# Nanobody designs against an AbrB/MazE/SpoVT family protein

The target is a bacterial AbrB/MazE/SpoVT family DNA-binding domain-containing protein.

Target sequence: MKNEFEDDLIIVPVPPLVAVLLNLEKKKGSSLTEGEVLEARDNAVCIALPKGVCDAIAESRGYNDIDPERAWEEWVEIRSSLQAGSDS

Starting nanobody (numbered sequentially along the chain): QVQLVESGGGLVQPGGSLRLSCAASGFSIRFYRFNWYRQVPGQGLEWVTSINGVGNSDYADSVKGRFTVSRDNPKSTVSLQMNSLKPEDTGVYYCMAEFLLIPEHKHWGQGTQVTVSS

Backbone model:
């Protein structure tokens, strides 16, 4: 008999992938390539958490992380907003 | 180009309602906390409300129970529903977006005038 509650585990990066990418780009000093983003995703340290715990973590930090299945696309969106600058 | 544009301001009688909108373009809003500030005549800039990337909100005591902030990430908009308006709510309302991972990275709108007068 399968335990349906164990099927609720979600594999998530720790720390969040968005934070990993921000740090990598800061250390590099220039824009990350698609290959670098995907490599960082593939090498991310991950843990398995129940969905409810994942939701609670997102609530506490105030945002949801990048979807690993769309890591490059979502990173490009974030970088473009940061490259457009900020008000003084 | 990154831009925030507020709209929905106007002249309204005390007790009335207005709905302000903050339309974002040129960036994904999901990692940003949005704030509403107001410039009240004769006073400094006053914080009104905030809403974070997952939709949790907080309000200044002076507007709690009368104002409701909301966001629609797919439409890249943040809205402020203002009910039971009072003359002291008169001012220029600004929306401001700050990046949650780098709070110094901020975008400001140009403001929309709200006038509550009989």
């Amino acid at each position: 008999m399968k335990n349906e509650f164990e099927d609720d585990l979600i594999i998530v990066p720790v720390p969040p992938l968005v934070a990993v990418l921000l740090n990598l780009e800061k250390k590099k000093g220039s824009s990350l390539t698609e290959g670098e983003v995907l490599e960082a995703r593939d090498n991310a340290v991950c843990i398995a958490l129940p969905k409810g715990v994942c939701d609670a973590i997102a609530e506490s930090r105030g945002y949801n992380d990048i979807d690993p299945e769309r890591a490059w696309e979502e990173w490009v969106e974030i970088r473009s907003s940061l490259q457009a600058g900020s008000d003084s | 180009q990154v831009q925030l544009v507020e709209s929905g301001g106007g002249l309204v009688q005390p007790g009335g309602s207005l709905r302000l909108s903050c339309a974002a373009s040129g960036f994904s809003i999901r990692f940003y906390r949005f704030n509403w500030y107001r410039q009240v005549p004769g006073q400094g800039l006053e914080w009104v409300t905030s809403i974070n990337g997952v939709g949790n909100s907080d309000y200044a005591d002076s507007v709690k129970g009368r104002f409701t902030v909301s966001r629609d990430n797919p439409k890249s908009t943040v809205s402020l529903q203002m009910n039971s308006l009072k003359p002291e709510d008169t001012g220029v309302y600004y929306c401001m977006a700050e990046f949650l991972l780098i709070p110094e990275h901020k975008h400001w709108g140009q403001g929309t005038q709200v006038t509550v007068s009989s």

All structures and binding changes described here are computed predictions, not experimental observations.

1. Asn56Gly/Phe99Ile/Leu101Pro is predicted to weaken binding relative to the starting nanobody, which remains the template (the best design so far). In CDR3, Phe99 rests against target Leu22, Ile78 and Leu82, while Ile99 reaches only Leu82. Pro101 loses the contacts Leu101 makes with target Val18 and Ala19, and Gly56 in CDR2 gives up a hydrogen bond to target Glu59. Poorer coverage of these hydrophobic helix residues is a plausible cause.

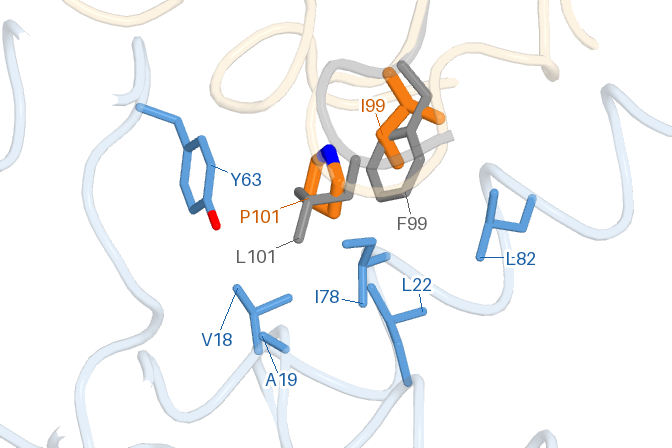
Leu101Pro and Phe99Ile near target Val18, Leu22 and Leu82, with old side chains gray, new ones orange and target residues blue. These views use one predicted model apiece and draw its polar contacts as dashes; the description keeps to bonds found in a majority of the models.

2. Phe31Leu/Lys106His is expected to hurt. The CDR1 ring of Phe31 spans target Val18, Tyr63 and Ile78, and the smaller leucine misses Val18. His106 in CDR3 lacks the backbone hydrogen bond that Lys106 makes with target Asp87, and the binder's Asn56 loses its bond to target Glu59. Any of these losses could contribute.

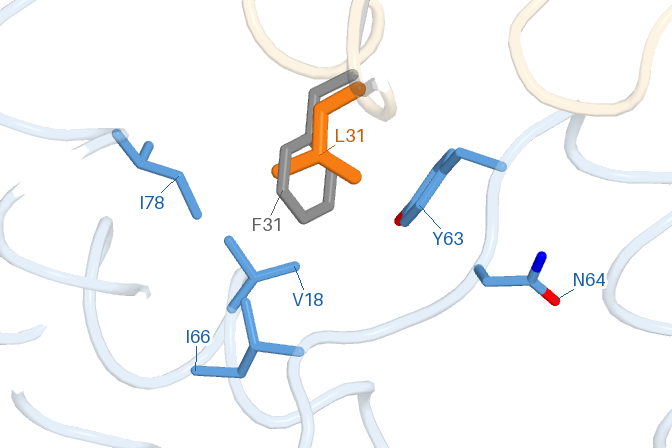
Phe31Leu with target Val18, Tyr63 and Ile78.

3. With Phe31Ser/Asn52Gln/Val54Asn/His107Phe, binding is predicted to weaken greatly. The nanobody cannot be placed reliably, so its new contacts are unknown. In the template, Val54 in CDR2 lies against target Ala58, Gly62 and Tyr63, with Asn52 also at Gly62, while His107 is peripheral. Making both Phe31 and Val54 polar may remove too much hydrophobic surface.

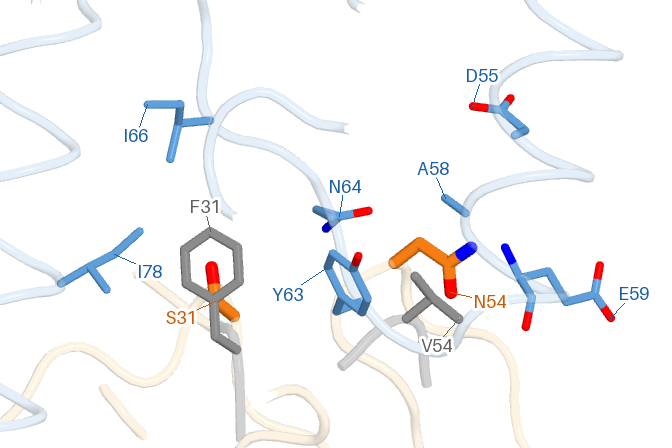
Val54Asn and Phe31Ser near target Ala58, Tyr63 and Ile78.

4. Phe99Leu/Leu101Met is predicted to weaken binding. Both replacements are hydrophobic, but Leu99 keeps only Leu82 of the ring's three target partners, and Met101 misses target Ala19. The binder's Phe31 also separates from target Val18. Size and shape seem to matter on this surface as well as hydrophobicity.

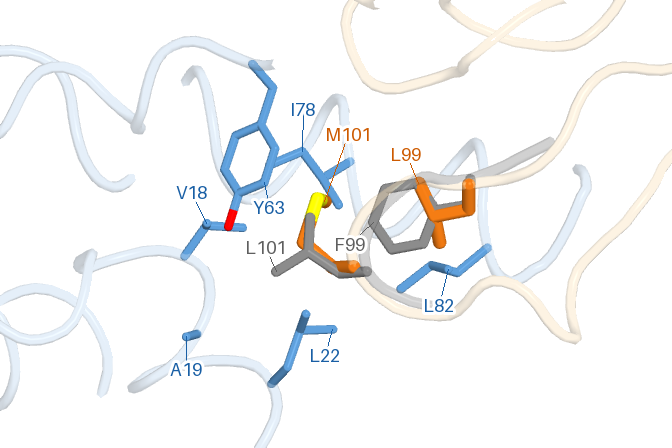
Leu101Met and Phe99Leu beside target Ala19, Leu22, Ile78 and Leu82.

5. The design Phe31Asn/Val54Leu/Phe99Ser is expected to hurt binding. Leu54 extends the valine's reach to target Glu59 and Asn64. However, Asn31 retains only target Tyr63, Ser99 has no stable partner, and the binder's Tyr32 loses its hydrogen bond to target Ser81. The wider CDR2 contact apparently cannot make up for two missing rings.

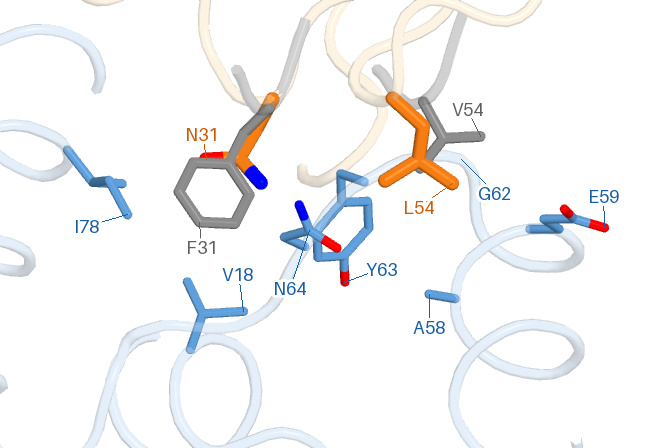
Val54Leu and Phe31Asn among target Val18, Glu59, Tyr63 and Asn64.

6. Phe31Gly/Val54Ser/Leu101Ile/His107Gly is predicted to weaken binding severely. No dependable arrangement of the complex emerges. Phe31, Val54 and Leu101 all touch target Tyr63 in the template, so shrinking two and reshaping the third may strip that residue of much of its cover.

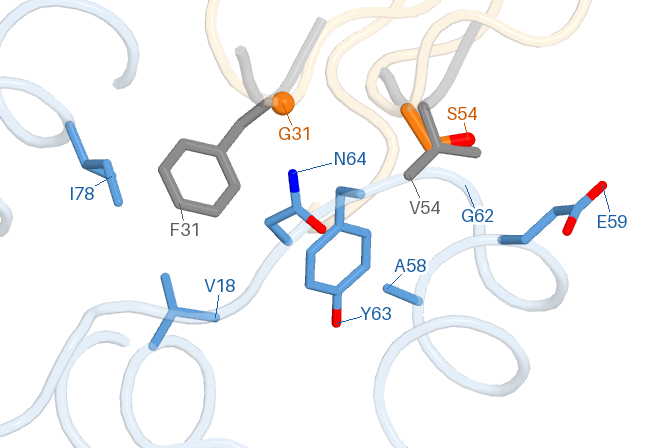
Val54Ser and Phe31Gly around target Gly62, Tyr63 and Ile78.

7. Gly26His/Phe99Met is expected to hurt. Position 26 in CDR1 only grazes target Ser80 with either residue. Met99, like isoleucine and leucine before it, holds target Leu82 but loses Leu22 and Ile78. That makes it the likelier cause and suggests that a broad ring is needed to bridge all three.

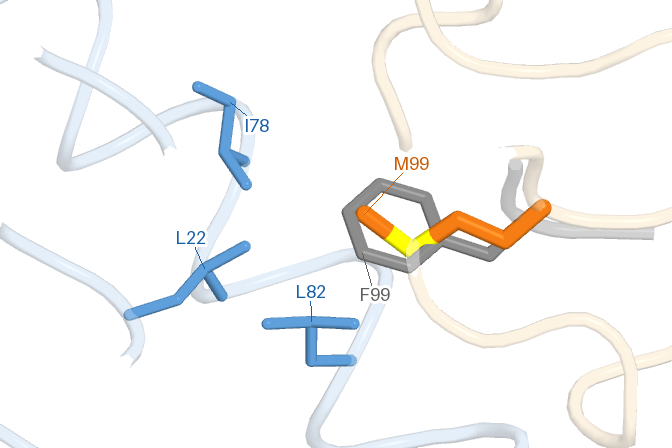
Phe99Met facing target Leu22, Ile78 and Leu82.

8. For Arg30Gly/Phe31Thr, a large weakening of binding is predicted. The template's Arg30 in CDR1 forms a salt bridge with target Glu74 and hydrogen bonds to the loop backbone at Asn64 and Asp65. Glycine has no side chain to do this, and threonine is far smaller than the neighbouring Phe31. The new complex is too uncertain to show which change matters more.

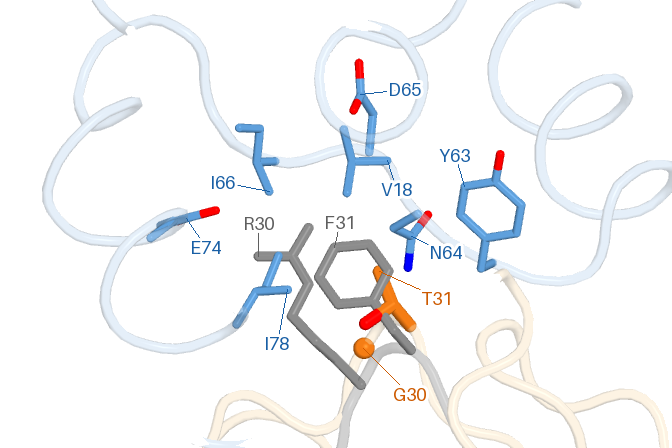
Phe31Thr and Arg30Gly near target Asn64, Asp65, Glu74 and Ile78.

9. Phe31Tyr/Leu101Tyr is predicted to weaken binding. Tyr31 hydrogen-bonds to target Glu77 but leaves Val18 and Tyr63, while Tyr101 gains target Ile78 and loses Ala19. The binder's Arg30 also loses both bonds to the target backbone. The larger side chains may crowd each other near Ile78 and displace CDR1.

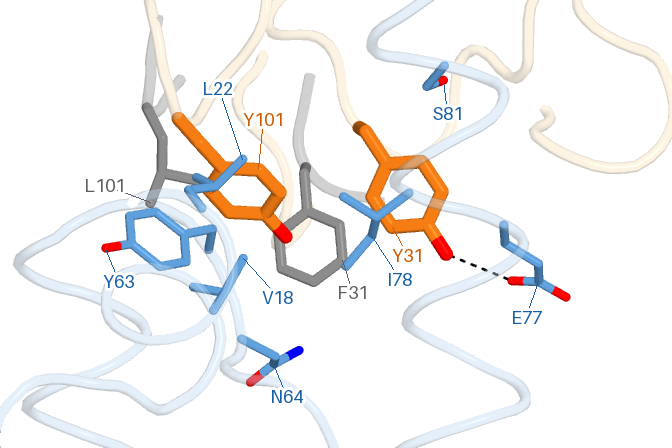
Leu101Tyr and Phe31Tyr with target Val18, Tyr63, Glu77 and Ile78.

10. Ser28Thr/Phe31Leu/Asn56Thr/Leu101Thr is expected to hurt. Thr101 keeps none of the leucine's contacts with target Val18, Ala19, Leu22 and Tyr63, and Leu31 again misses Val18. Thr28 and Thr56 merely brush target Glu77 and Glu59, which their predecessors engage. Uncovering the hydrophobic surface is probably part of the cost.

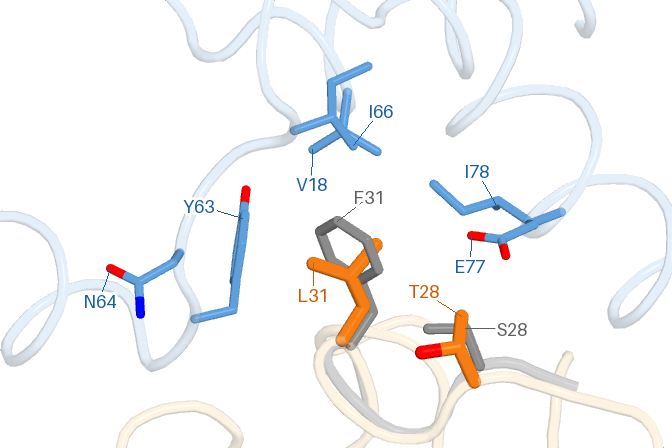
Phe31Leu and Ser28Thr beside target Val18, Glu77 and Ile78.

11. Binding is predicted to weaken with Phe27Asp/Arg30Ser/Val54Thr/Leu100Ile. Asp27 replaces a ring contact on target Ser81 with hydrogen bonds to Ser80 and Ser81, and Thr54 trades a backbone bond to target Gly62 for a bond to Glu59. Ser30 loses the arginine's polar links, while Ile100 stays on target Tyr63. The binder's Phe99 and Leu101 slip off target Leu22 and Ala19, respectively. The new hydrogen bonds apparently do not repay these losses.

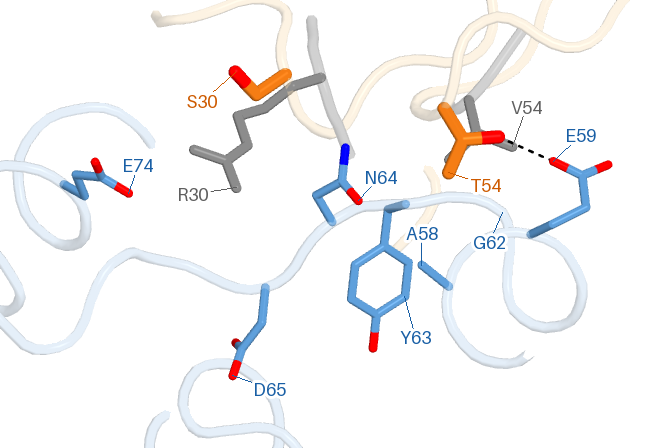
Val54Thr and Arg30Ser near target Glu59, Gly62, Asp65 and Glu74.

12. Arg30Asn/Leu100Ile is predicted to strengthen binding and becomes the template. Asn30 only skims target Asn64, giving up the salt bridge and backbone bonds, and the binder's Val54 loses its bond to target Gly62. Ile100 touches target Tyr63 as leucine does, and the binder's Tyr32 gains packing against target Ser81. These contacts do not readily explain the gain, but they suggest that the salt bridge is dispensable.

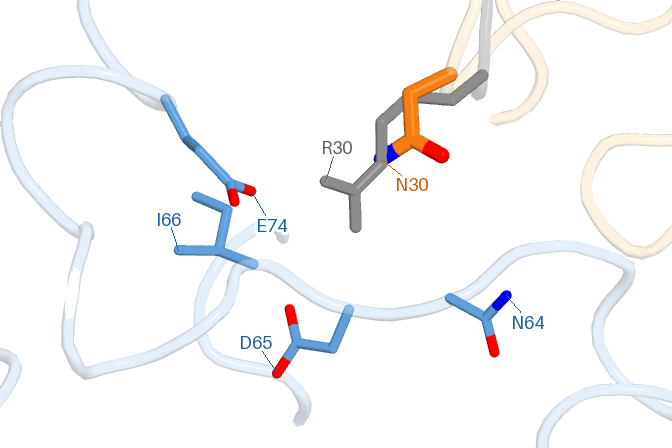
Arg30Asn next to target Asn64, Asp65 and Glu74.

13. Asn30Lys/Val54Tyr/Asn56Asp/His105Val is expected to help, and all four mutations are carried forward. Lys30 restores the salt bridge to target Glu74 and the bond to the Asp65 backbone. Tyr54 lies over target Ala58, Glu59 and Gly62, regaining the Gly62 backbone bond. Val105 in CDR3 keeps target Leu82 but drops the histidine's backbone bonds to Ser81 and Gly85, while the binder's His107 picks up a bond to Ser81. Asp56 puts a negative charge beside target Glu59, a likely repulsion that the other changes seem to outweigh.

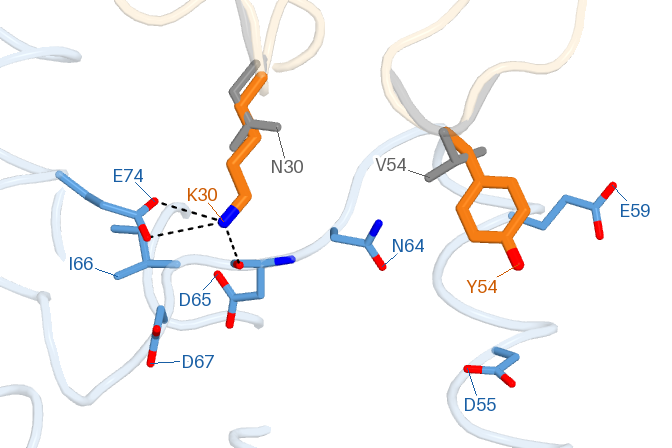
Val54Tyr and Asn30Lys with target Glu59, Asn64, Asp65 and Glu74.

14. Phe31Tyr/Tyr54Ile/Leu101Asn/Ile102Pro is predicted to weaken binding sharply against the new template. Tyr31 bonds to target Glu74 but leaves Val18, Tyr63 and Asp65. Asn101 bonds to target Tyr63 but leaves Val18 and Ala19. Ile54 lacks the backbone bond to target Gly62, and position 102 stays marginal. Exchanging hydrophobic cover for hydrogen bonds again looks a poor trade.

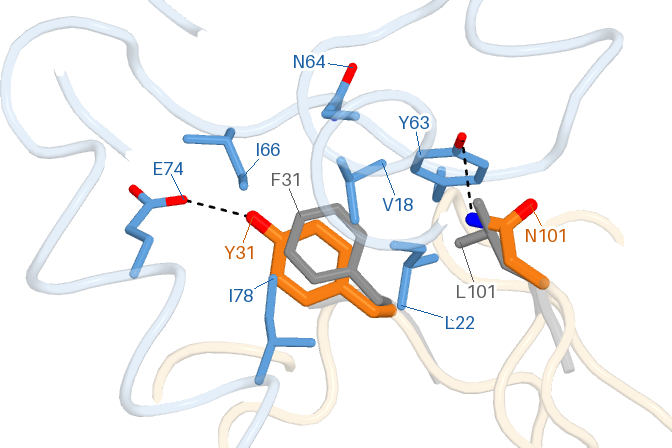
Phe31Tyr and Leu101Asn among target Val18, Leu22, Tyr63 and Glu74.

15. Tyr32Phe/Tyr54Arg/Phe99Val/Leu101Ile is expected to hurt badly. The modelled placement is unreliable, so only the template's contacts offer clues. Phe32 lacks the hydroxyl that can bond to target Ser81, and Arg54 replaces the ring over target Ala58. Val99 and Ile101 probably fit the surface around target Leu22 less well.

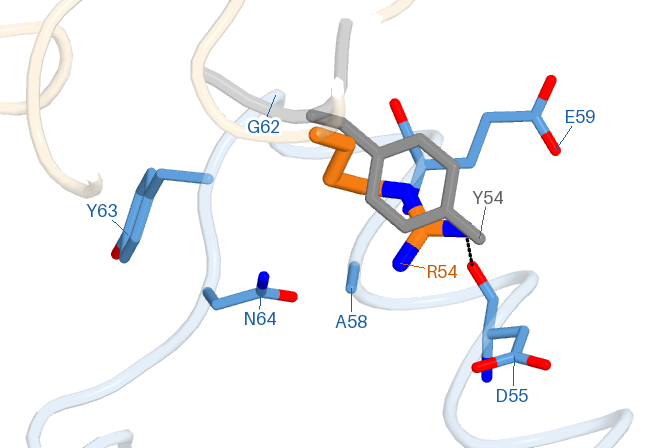
Tyr54Arg near target Ala58, Glu59 and Gly62.

16. Arg33Gly/Gly53Ala/Asp56Asn is predicted to strengthen binding and takes over as the template. Ala53 in CDR2 keeps the backbone bond to target Gly62 and adds a methyl contact with Tyr63, although the binder's Phe31 leaves that ring. Asn56 replaces the like-charge pairing with a hydrogen bond to target Glu59. Both changes are plausible contributors. Position 33 has no lasting target contact before or after, so its role is unclear.

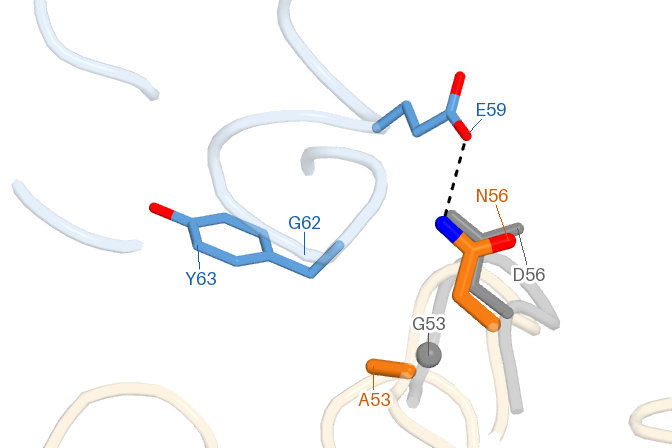
Gly53Ala and Asp56Asn beside target Glu59, Gly62 and Tyr63.

17. Phe31Tyr/Tyr32Ser is expected to hurt considerably. Tyr31 bonds to target Glu74 and keeps Ile78, but loses Asp65 and Ile66. Ser32 no longer reaches target Ser81, and the binder's Lys30 detaches from target Asn64 and Asp65. CDR1 appears to loosen its hold on both the loop and the helix.

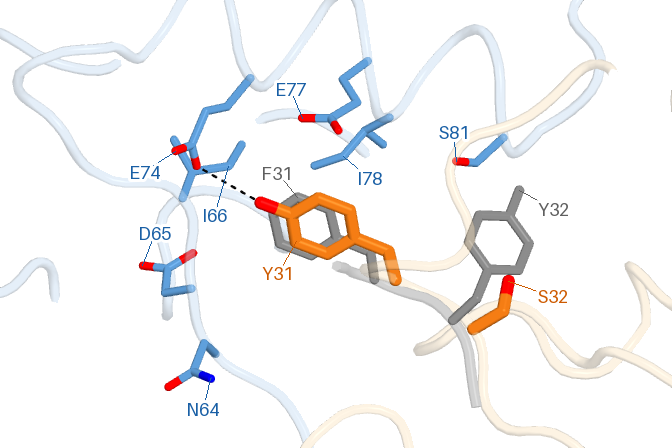
Phe31Tyr and Tyr32Ser with target Ile66, Glu74, Ile78 and Ser81.

18. A large loss of binding strength is predicted for Phe31Ile/Tyr32Ile. Ile31 touches target Val18 and Ile78 but not Asp65 or Ile66, and Ile32 loses the tyrosine's hold on target Ser81. The unchanged binder residue Phe99 also comes away from target Leu22 and Ile78, suggesting that the CDR1 rings help to position CDR3.

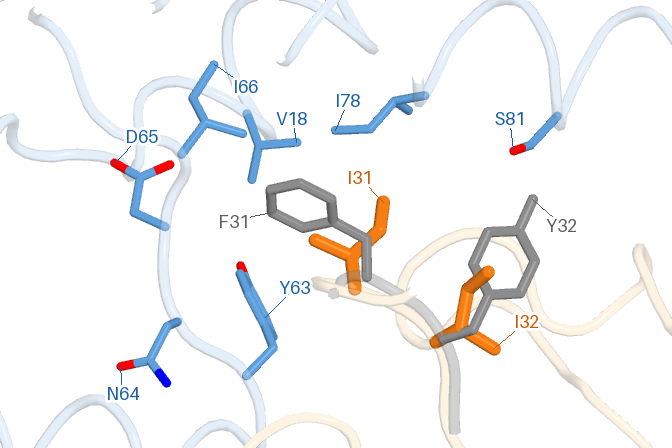
Phe31Ile and Tyr32Ile near target Val18, Ile66, Ile78 and Ser81.

19. Ala53Gly/Ile100Pro is predicted to weaken binding greatly. Gly53 loses target Tyr63 but gains a backbone bond to Asn64, while the binder's Lys30 and Tyr54 lose their bonds to target Asp65 and Gly62. Pro100 still touches Tyr63. Since earlier templates tolerate Gly53, proline distorting CDR3 is a reasonable suspect, though the contacts do not establish it.

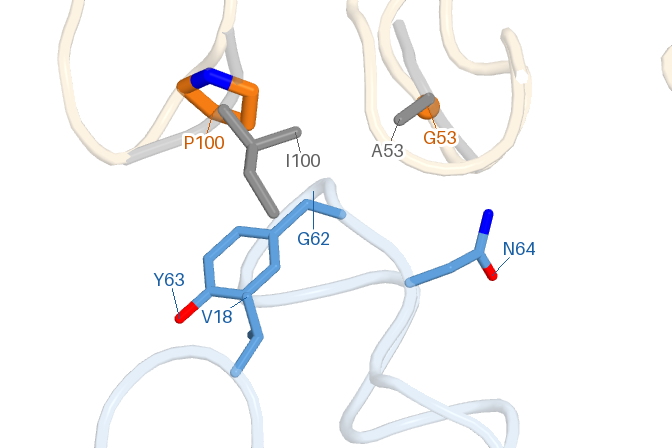
Ala53Gly and Ile100Pro around target Gly62, Tyr63 and Asn64.

The best design overall is design 16, which carries Arg30Lys/Arg33Gly/Gly53Ala/Val54Tyr/Leu100Ile/His105Val relative to the start. It is predicted to bind far more strongly than the starting nanobody, with a confidently modelled interface.

Final sequence: QVQLVESGGGLVQPGGSLRLSCAASGFSIKFYGFNWYRQVPGQGLEWVTSINAYGNSDYADSVKGRFTVSRDNPKSTVSLQMNSLKPEDTGVYYCMAEFILIPEVKHWGQGTQVTVSS

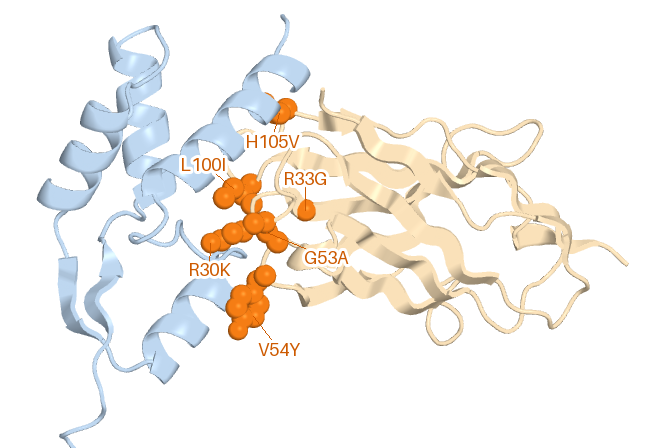
The whole final complex, with the target pale blue, the binder pale orange and side chains that differ from the start as orange spheres.

The predictions favor a binder that covers the target's hydrophobic helix surface with three side chains: Phe31 against Ile66 and Ile78, Phe99 across Leu22, Ile78 and Leu82, and Leu101 against Val18, Ala19, Leu22 and Tyr63. Every design that replaces one of them is predicted to bind more weakly, although none tests a replacement alone. Binder Tyr32 supplies a ring and a hydrogen bond at target Ser81, while Ile100 and Val105 add hydrophobic contact with target Tyr63 and Leu82.

Along the target's loop, the predictions favor small Ala53 and aromatic Tyr54, both backbone-bonded to Gly62, with neutral Asn56 facing target Glu59. Lys30 suits target Glu74, though that position does not require a charge. They argue against shrinking the rings at binder positions 31, 32 and 99, adding a hydroxyl to Phe31, trading hydrophobic cover for polar contacts, and probably placing proline at position 100 or 101.